# Tuning a minibinder against TsaE

The target is tRNA threonylcarbamoyladenosine biosynthesis protein TsaE from Hydrogenothermaceae.

Target sequence: MEEKVLVKNLKELESFTQDFSKRLKGNEVILLEGDLGAGKTTFTKYLLKALGVEEEVTSPTFGIMNQYEGKNFDIYHLDMYRINSFDISDFIGKGLVIIEWPKENIDYKNVYKITINQLEDDSRLFIIEGG

Starting minibinder, 73 residues: DDEELEELIAELRRFVRSPAELRAFVRVLRNSERVRRFALAFLRRQKRMARRRGRRVDGRIFVAYLAAALQQQ

A model of the two together, with the target as the first chain:
């Protein structure tokens, strides 16, 4: 099922990520798609805050992956911009996996694909598939 | 530097059983300060989280991280 959410500003982003976080059980993979500047890392920062991460969330582009402790489960934040593949099988059942710049489909039942489109008025259209 | 490398190797030995694979990881860690720094930061973070929970570091996640880091070479 595909869902579309229009987000006009950071306050609406906060509300959206708070609502979305309630759907997460800690066994999902989120594939984040969008051009540079579309808001993938910003979305992740807000989502992790909603999931109870209290430390600073930073881009993992050069470090490949960061690990965070959420209120109810661990979160792994991966950036595939500089790598071609990643074996996710070791992460199944160990927490939420968020992947920026995904380069391959994930053969797994609990996958969200989120596409972030920046619109002309600087709002963001989030297209959410799966779950 | 030598202490950093020893810390990484000690953790790898717990989970990497293939001598050839271990040697390949060690070679990269010895020859790339960038990979060594990132791997150490990641491992130490895992250790802190594991300690707070009264658990051991999950070595499969560390090995998966390092295998991905090799692609940046």
């Amino acid at each position: 099922m595909e869902e579309k959410v229009l987000v006009k500003n950071l306050k609406e982003l906060e509300s959206f990520t708070q609502d979305f976080s309630k759907r997460l059980k800690g066994n999902e993979v989120i594939l984040l798609e969008g051009d540079l500047g579309a808001g993938k890392t910003t979305f992740t920062k807000y989502l992790l805050k909603a999931l109870g991460v209290e430390e600073e969330v930073t881009s993992p582009t050069f470090g490949i992956m960061n690990q965070y402790e959420g209120k109810n489960f661990d979160i792994y934040h991966l950036d595939m911009y500089r790598i071609n593949s990643f074996d996710i099988s070791d992460f199944i059942g160990k927490g939420l996996v968020i992947i920026e710049w995904p380069k391959e489909n994930i053969d797994y039942k609990n996958v969200y694909k989120i596409t972030i489109n920046q619109l002309e008025d600087d709002s963001r259209l989030f297209i959410i598939e799966g779950g | 530097d030598d202490e950093e490398l020893e810390e990484l190797i000690a953790e790898l030995r717990r989970f990497v059983r293939s001598p050839a694979e271990l040697r390949a990881f060690v070679r990269v860690l010895r020859n790339s300060e960038r990979v060594r720094r990132f791997a150490l930061a990641f491992l130490r973070r895992q250790k802190r989280m594991a300690r707070r929970r009264g658990r051991r570091v999950d070595g499969r996640i560390f090995v998966a991280y390092l295998a991905a880091a090799l692609q940046q070479q």

All structures here, and every verdict on how a mutation affects binding, are computed rather than measured.

## Step 1: Y65R

Binder Y65, in helix 4, lies against target M65 and hydrogen bonds to the backbone of target G63. Changing it to arginine is predicted to weaken binding greatly, so the starting design stays.

The mutant has no reliable docked structure from which to read contacts. A likely explanation is that a flexible, charged side chain cannot replace a ring that covers a methionine while holding a hydroxyl against the backbone.

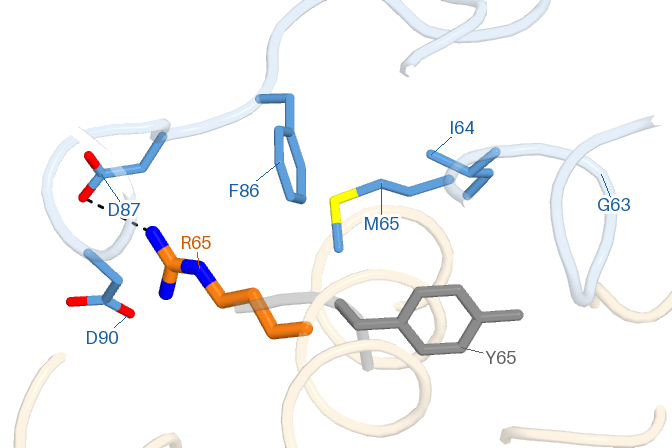
Y65R with target G63, I64, M65, F86, D87 and D90, showing the old side chain in gray, the new one in orange and target residues in blue. Each close-up shows one of several predicted models, with close polar atoms joined by dashes; the description keeps to bonds found in a majority of the models.

## Step 2: M49I

In helix 3, binder M49 rests on target Q67 and E69. Predicted affinity increases with isoleucine, and this becomes the best design so far.

I49 keeps those contacts and adds target Y68. Elsewhere, binder R53 gains a hydrogen bond to the backbone of target G70, and binder R60 forms a salt bridge with target D90. The shorter, stiffer side chain may seat the helix more snugly against the target's strand.

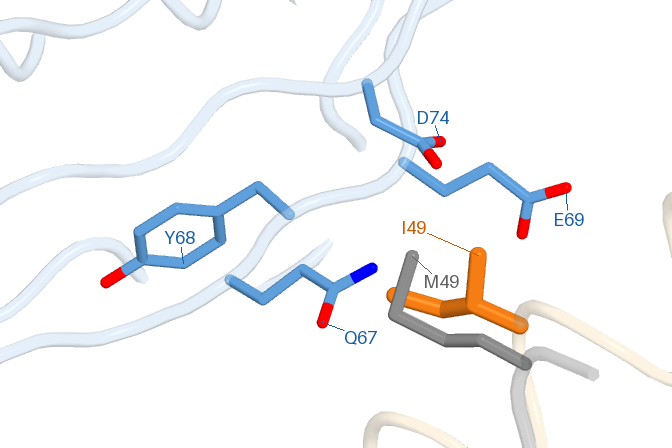
M49I with target Q67, Y68, E69 and D74.

## Step 3: Q46H

Binder Q46, a turn earlier in helix 3, only grazes target Q67. Histidine is expected to help and is carried forward.

H46 hydrogen bonds to Q67, perhaps because its ring holds a polar group in place better than the flexible glutamine does. Binder R52 also settles against target E69, while binder D58 loses its packing against target K94 but keeps the salt bridge.

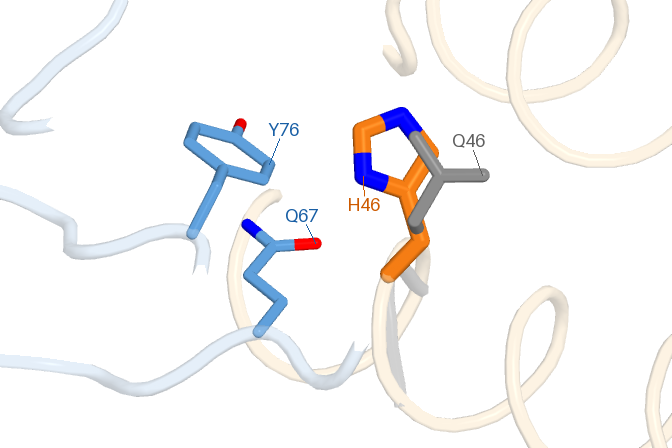
Q46H with target Q67 and Y76.

## Step 4: D58E+Y65K

Binder D58, in the loop before helix 4, pairs with target K94, while binder Y65 contacts target M65 and the G63 backbone. The double mutation is computed to be highly unfavorable and is dropped.

No dependable model of the complex results. D58E preserves the charge, whereas Y65K removes the ring, so step 1 makes lysine the main suspect. Neither mutation is tested alone, however.

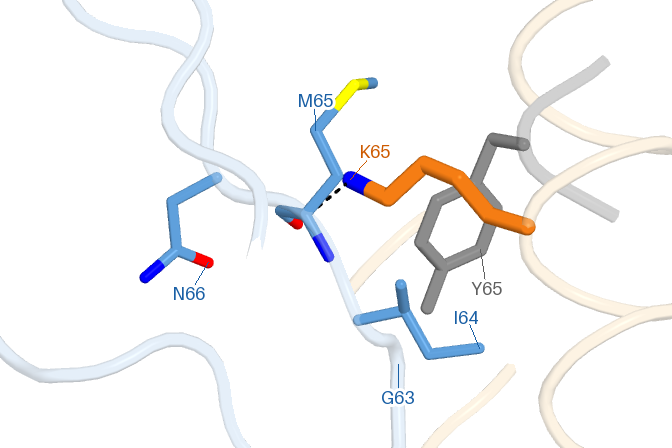
Y65K with target G63, I64, M65 and N66.

## Step 5: E21Q

Binder E21 sits in helix 2 and has no lasting contact with the target. With glutamine, predicted affinity is essentially unchanged, and E21 stays.

Q21 does not engage the target either. Removing a charge outside the interface seems to matter little here.

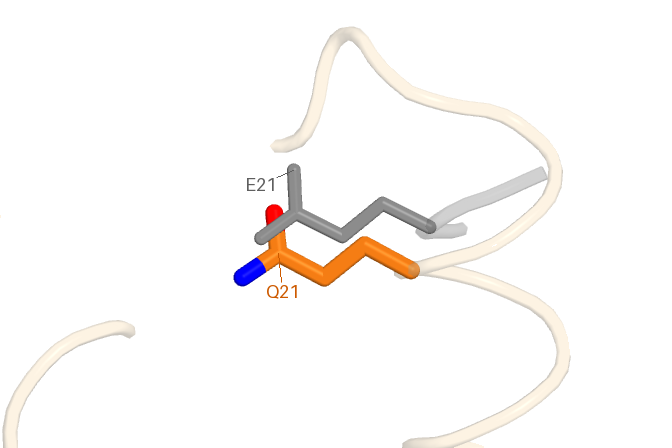
E21Q, with no target residue close enough to be drawn.

## Step 6: Y65H

Histidine now replaces binder Y65, the helix 4 residue that touches target M65 and bonds to the G63 backbone. Predicted affinity decreases sharply, so tyrosine remains.

The binder cannot be placed on the target with confidence. An aromatic ring alone is apparently insufficient, since histidine is shorter and more polar. Taken with the arginine and lysine variants, this suggests that the site favors tyrosine's combination of a broad nonpolar face and a hydroxyl at the tip.

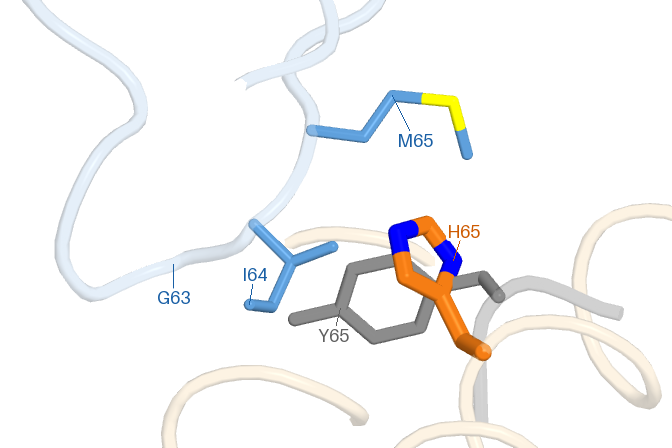
Y65H, overlaid on the earlier design's pose, with target G63, I64 and M65.

## Step 7: R52H+R55Y

Binder R52, in helix 3, lies against target E69 and forms a salt bridge with it. Binder R55, in the following loop, pairs with target D74. Replacing both is expected to hurt badly, and the arginines stay.

The modelled complex is too uncertain to interpret. Both mutations remove positive charge facing an acidic patch, which is a plausible cause, though their shares cannot be separated.

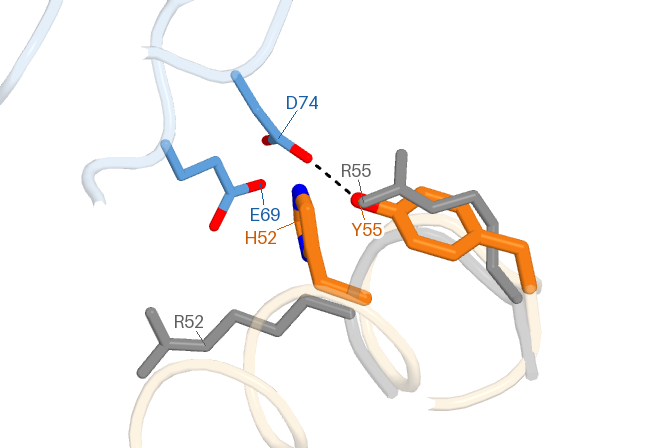
R52H+R55Y with target E69 and D74.

## Step 8: R53T

Binder R53, in helix 3, forms salt bridges with target E69 and D74, packs against E69 and F73, and hydrogen bonds to the G70 and F73 backbones. Threonine causes a large decrease in predicted affinity and is not kept.

T53 retains only the packing against E69, and binder R52 loses its own packing there. Threonine probably lacks both the reach to bond to the target's loop and the charge to complement the nearby acids.

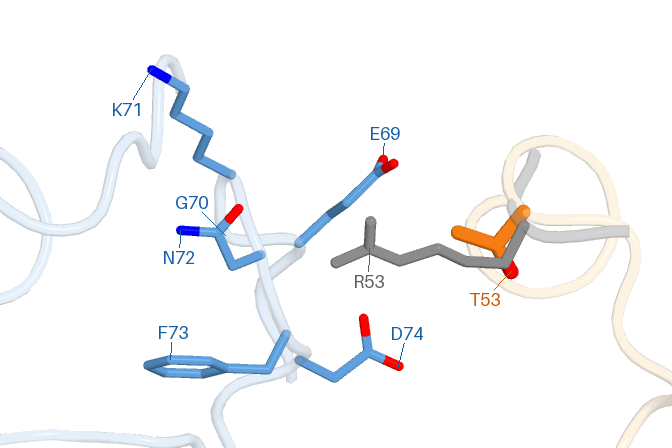
R53T with target E69, G70, K71, N72, F73 and D74.

## Step 9: R34E+Q72L

Binder R34, in helix 3, sits near another positive charge, target R82. Binder Q72, in helix 4, touches target I64 and hydrogen bonds to the F62 backbone. Together the mutations are predicted to strengthen binding, and both join the best design so far.

E34 forms a salt bridge with R82. L72 gives up the backbone bond and packs against I64 and R82, and binder D58 regains its packing on target K94. The gain could come from relieving charge repulsion, from better nonpolar contact, or from both.

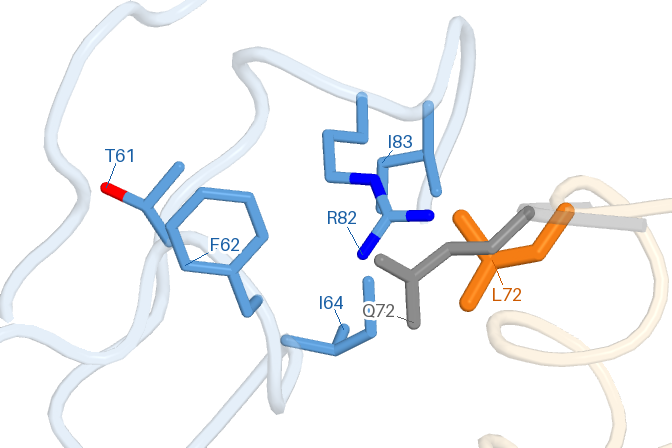
Q72L with target T61, F62, I64, R82 and I83.

## Step 10: E34Y+R45K

In helix 3, binder E34 pairs with target R82, while binder R45 pairs with target E55 and leans on Q67. The combination is computed to be roughly neutral and is not adopted.

Y34 packs against target F62 and R82, hydrogen bonding to R82 and the F62 backbone. K45 keeps the E55 salt bridge and bonds to the Q67 backbone. Meanwhile, binder I49 loses target Y68, and binder R60 approaches the like charge of target K94, so gains and losses may cancel.

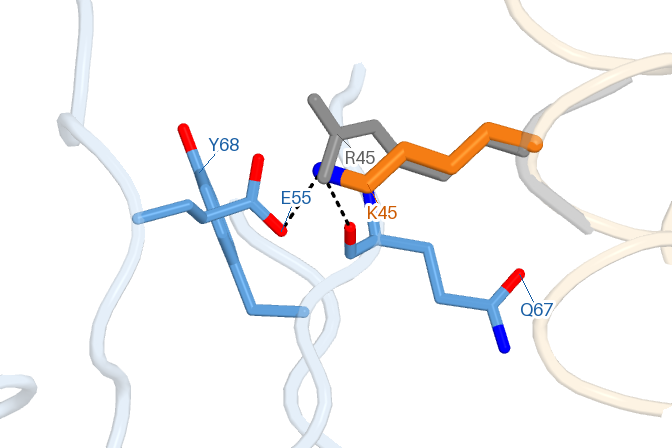
R45K with target E55, Q67 and Y68.

## Step 11: A64S

Binder A64, in helix 4, rests against target F91. Serine leaves predicted affinity about where it is, so alanine stays.

S64 keeps the F91 contact and adds a hydrogen bond to target D90. That bond may only repay the cost of taking the polar groups away from water.

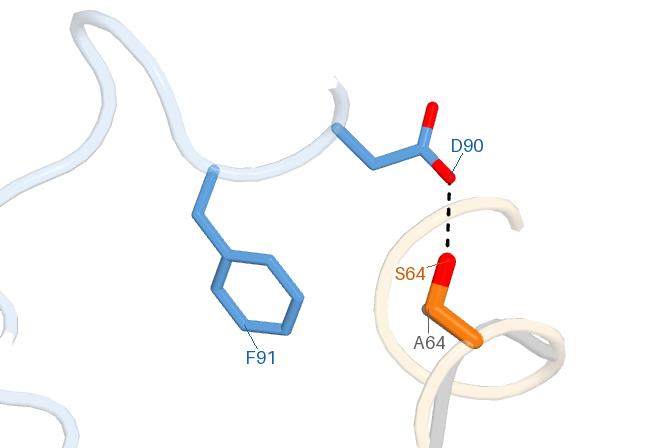
A64S with target D90 and F91.

## Step 12: R45N+A69L

Binder R45 pairs with target E55 and touches Q67, while binder A69, in helix 4, makes no consistent contact. This pair of mutations is computed to be favorable, and both are carried forward.

N45 hydrogen bonds to the Q67 backbone, and L69 reaches target I64. Binder R48 gains a salt bridge with target E69 as binder R53 leaves E69 and packs against F73. Binder I61 picks up target Y76, while the salt bridge between binder E34 and target R82 disappears.

Extra nonpolar packing may contribute, but with so much rearranged, neither mutation can take sole credit.

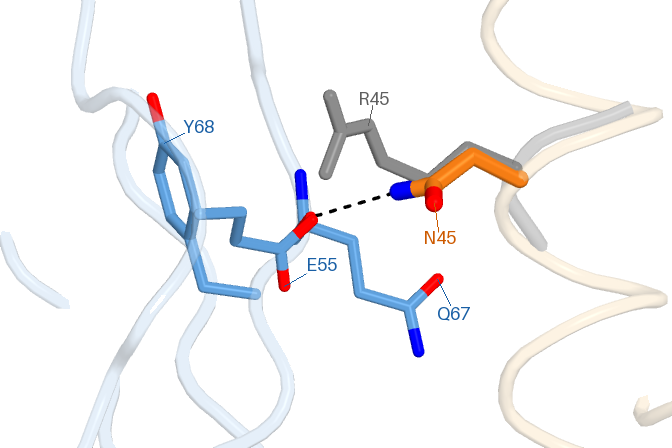
R45N with target E55, Q67 and Y68.

## Step 13: A64S

Binder A64 still rests on target F91, and serine is now tried with N45 and L69 present. Predicted binding is again much the same, and A64 remains.

S64 bonds to target D90 and touches F91 as before. In both backgrounds, an added hydrogen bond brings no clear predicted benefit.

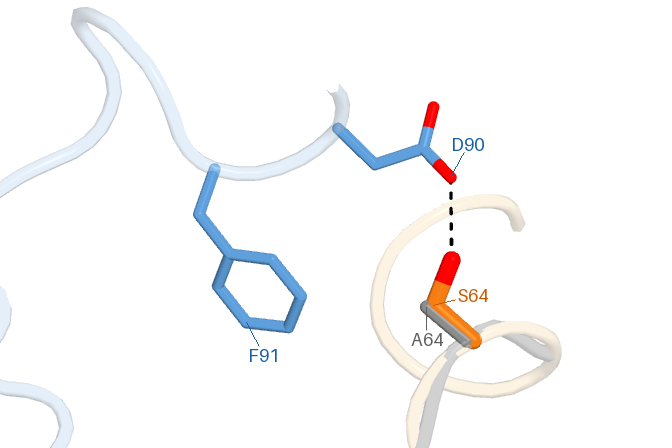
A64S alongside target D90 and F91.

## Step 14: F38Y

Binder F38, in helix 3, covers target F62 and G63. Tyrosine is expected neither to help nor to hurt appreciably, so F38 stays.

Y38 makes the same contacts. Its hydroxyl finds no partner on the target, which may be why it adds nothing.

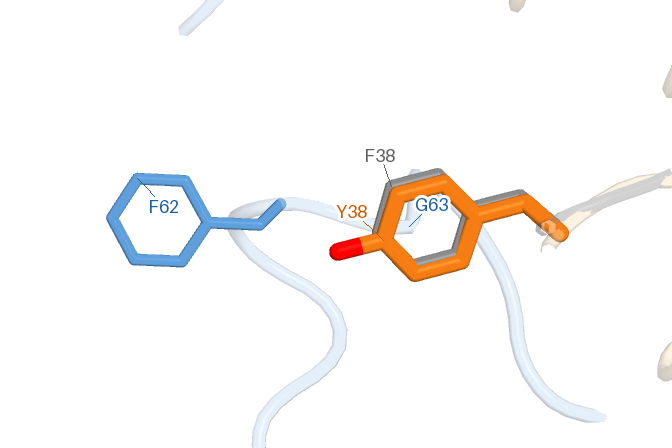
F38Y with target F62 and G63.

## Step 15: L69A+L72Q

These mutations restore the starting residues near the end of helix 4, where binder L69 touches target I64 and binder L72 touches I64 and R82. Predicted affinity decreases, and both leucines are retained.

A69 hardly reaches I64, while Q72 still touches it and hydrogen bonds to R82. Binder R53 shifts from target F73 back to E69, and binder D58 loses its packing on target K94. This suggests that the leucines are useful as a pair, probably by covering I64, but it does not say which matters more.

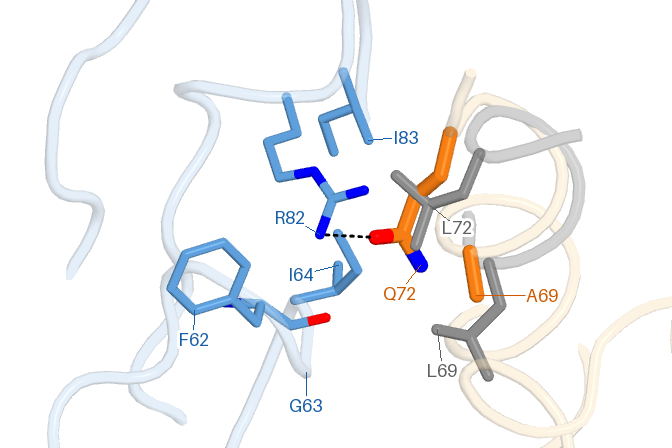
L69A+L72Q with target F62, G63, I64, R82 and I83.

## Step 16: F38L

Leucine replaces the ring of binder F38, which lies over target F62 and G63. The computed effect is about neutral, and phenylalanine is kept.

L38 touches the same residues. Since phenylalanine, tyrosine and leucine fare alike, a sizeable hydrophobic side chain seems sufficient, aromatic or not.

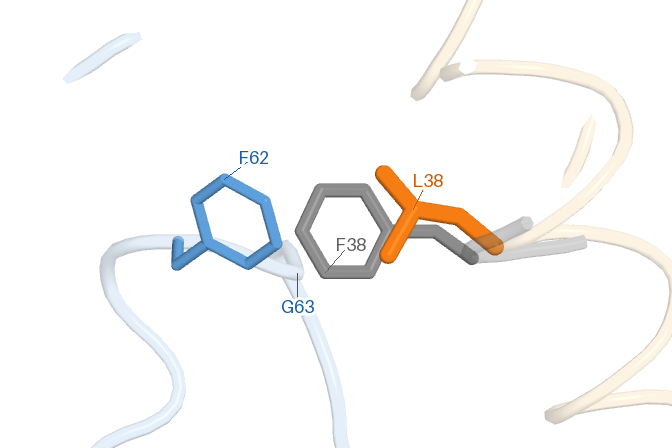
F38L with target F62 and G63.

## Step 17: R60L

Binder R60, in helix 4, lies against target D90 and forms a salt bridge with it. Predicted affinity hardly moves with leucine, and the mutation is not taken up.

L60 only brushes D90, and binder L69 loses its contact with target I64. The contacts do not explain why these losses cost so little.

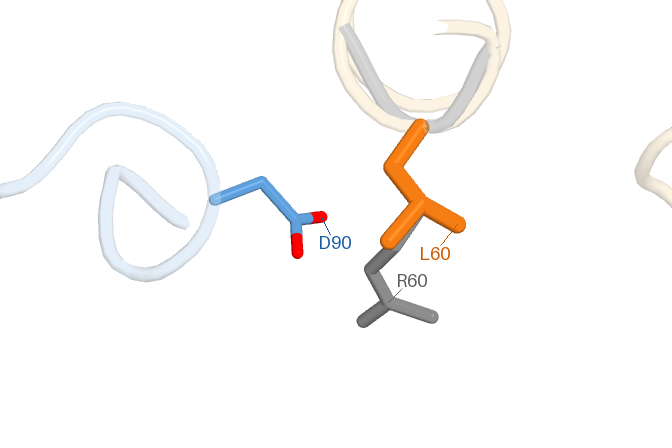
R60L with target D90.

## The final design and what TsaE wants

The best design overall comes from step 12 and carries R34E+R45N+Q46H+M49I+A69L+Q72L. Its predicted affinity is far higher than that of the starting design, and its interface is modelled with confidence.

Final sequence: DDEELEELIAELRRFVRSPAELRAFVRVLRNSEEVRRFALAFLRNHKRIARRRGRRVDGRIFVAYLAALLQLQ

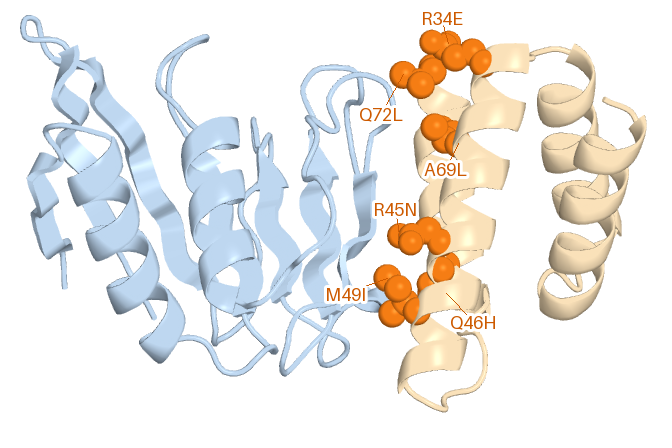
The whole final complex, with the target in pale blue, the binder in pale orange and side chains that differ from the start as orange spheres.

The predictions favor tyrosine at binder position 65, against target M65 and the G63 backbone. They also favor long, positive side chains facing target E69 and D74. The evidence is direct for binder R53 and joint for R52 and R55.

Along the target strand from Q67 to E69, the predictions prefer a branched hydrophobic residue at binder position 49 and a hydrogen-bonding histidine at 46. Around target I64, they prefer leucines at binder positions 69 and 72 together. Binder E34 and N45 belong to favorable pairs, but their individual value is unknown.

Binder F42, I61, A68 and Q71 also line the modelled interface, though none is varied. Position 38 accepts several large hydrophobic residues, 64 accepts alanine or serine, and the salt bridge at 60 appears dispensable.

The changes to avoid, according to these predictions, are replacing binder Y65 with a basic residue or histidine, stripping arginines from opposite the acidic patch, and removing both leucines beside target I64.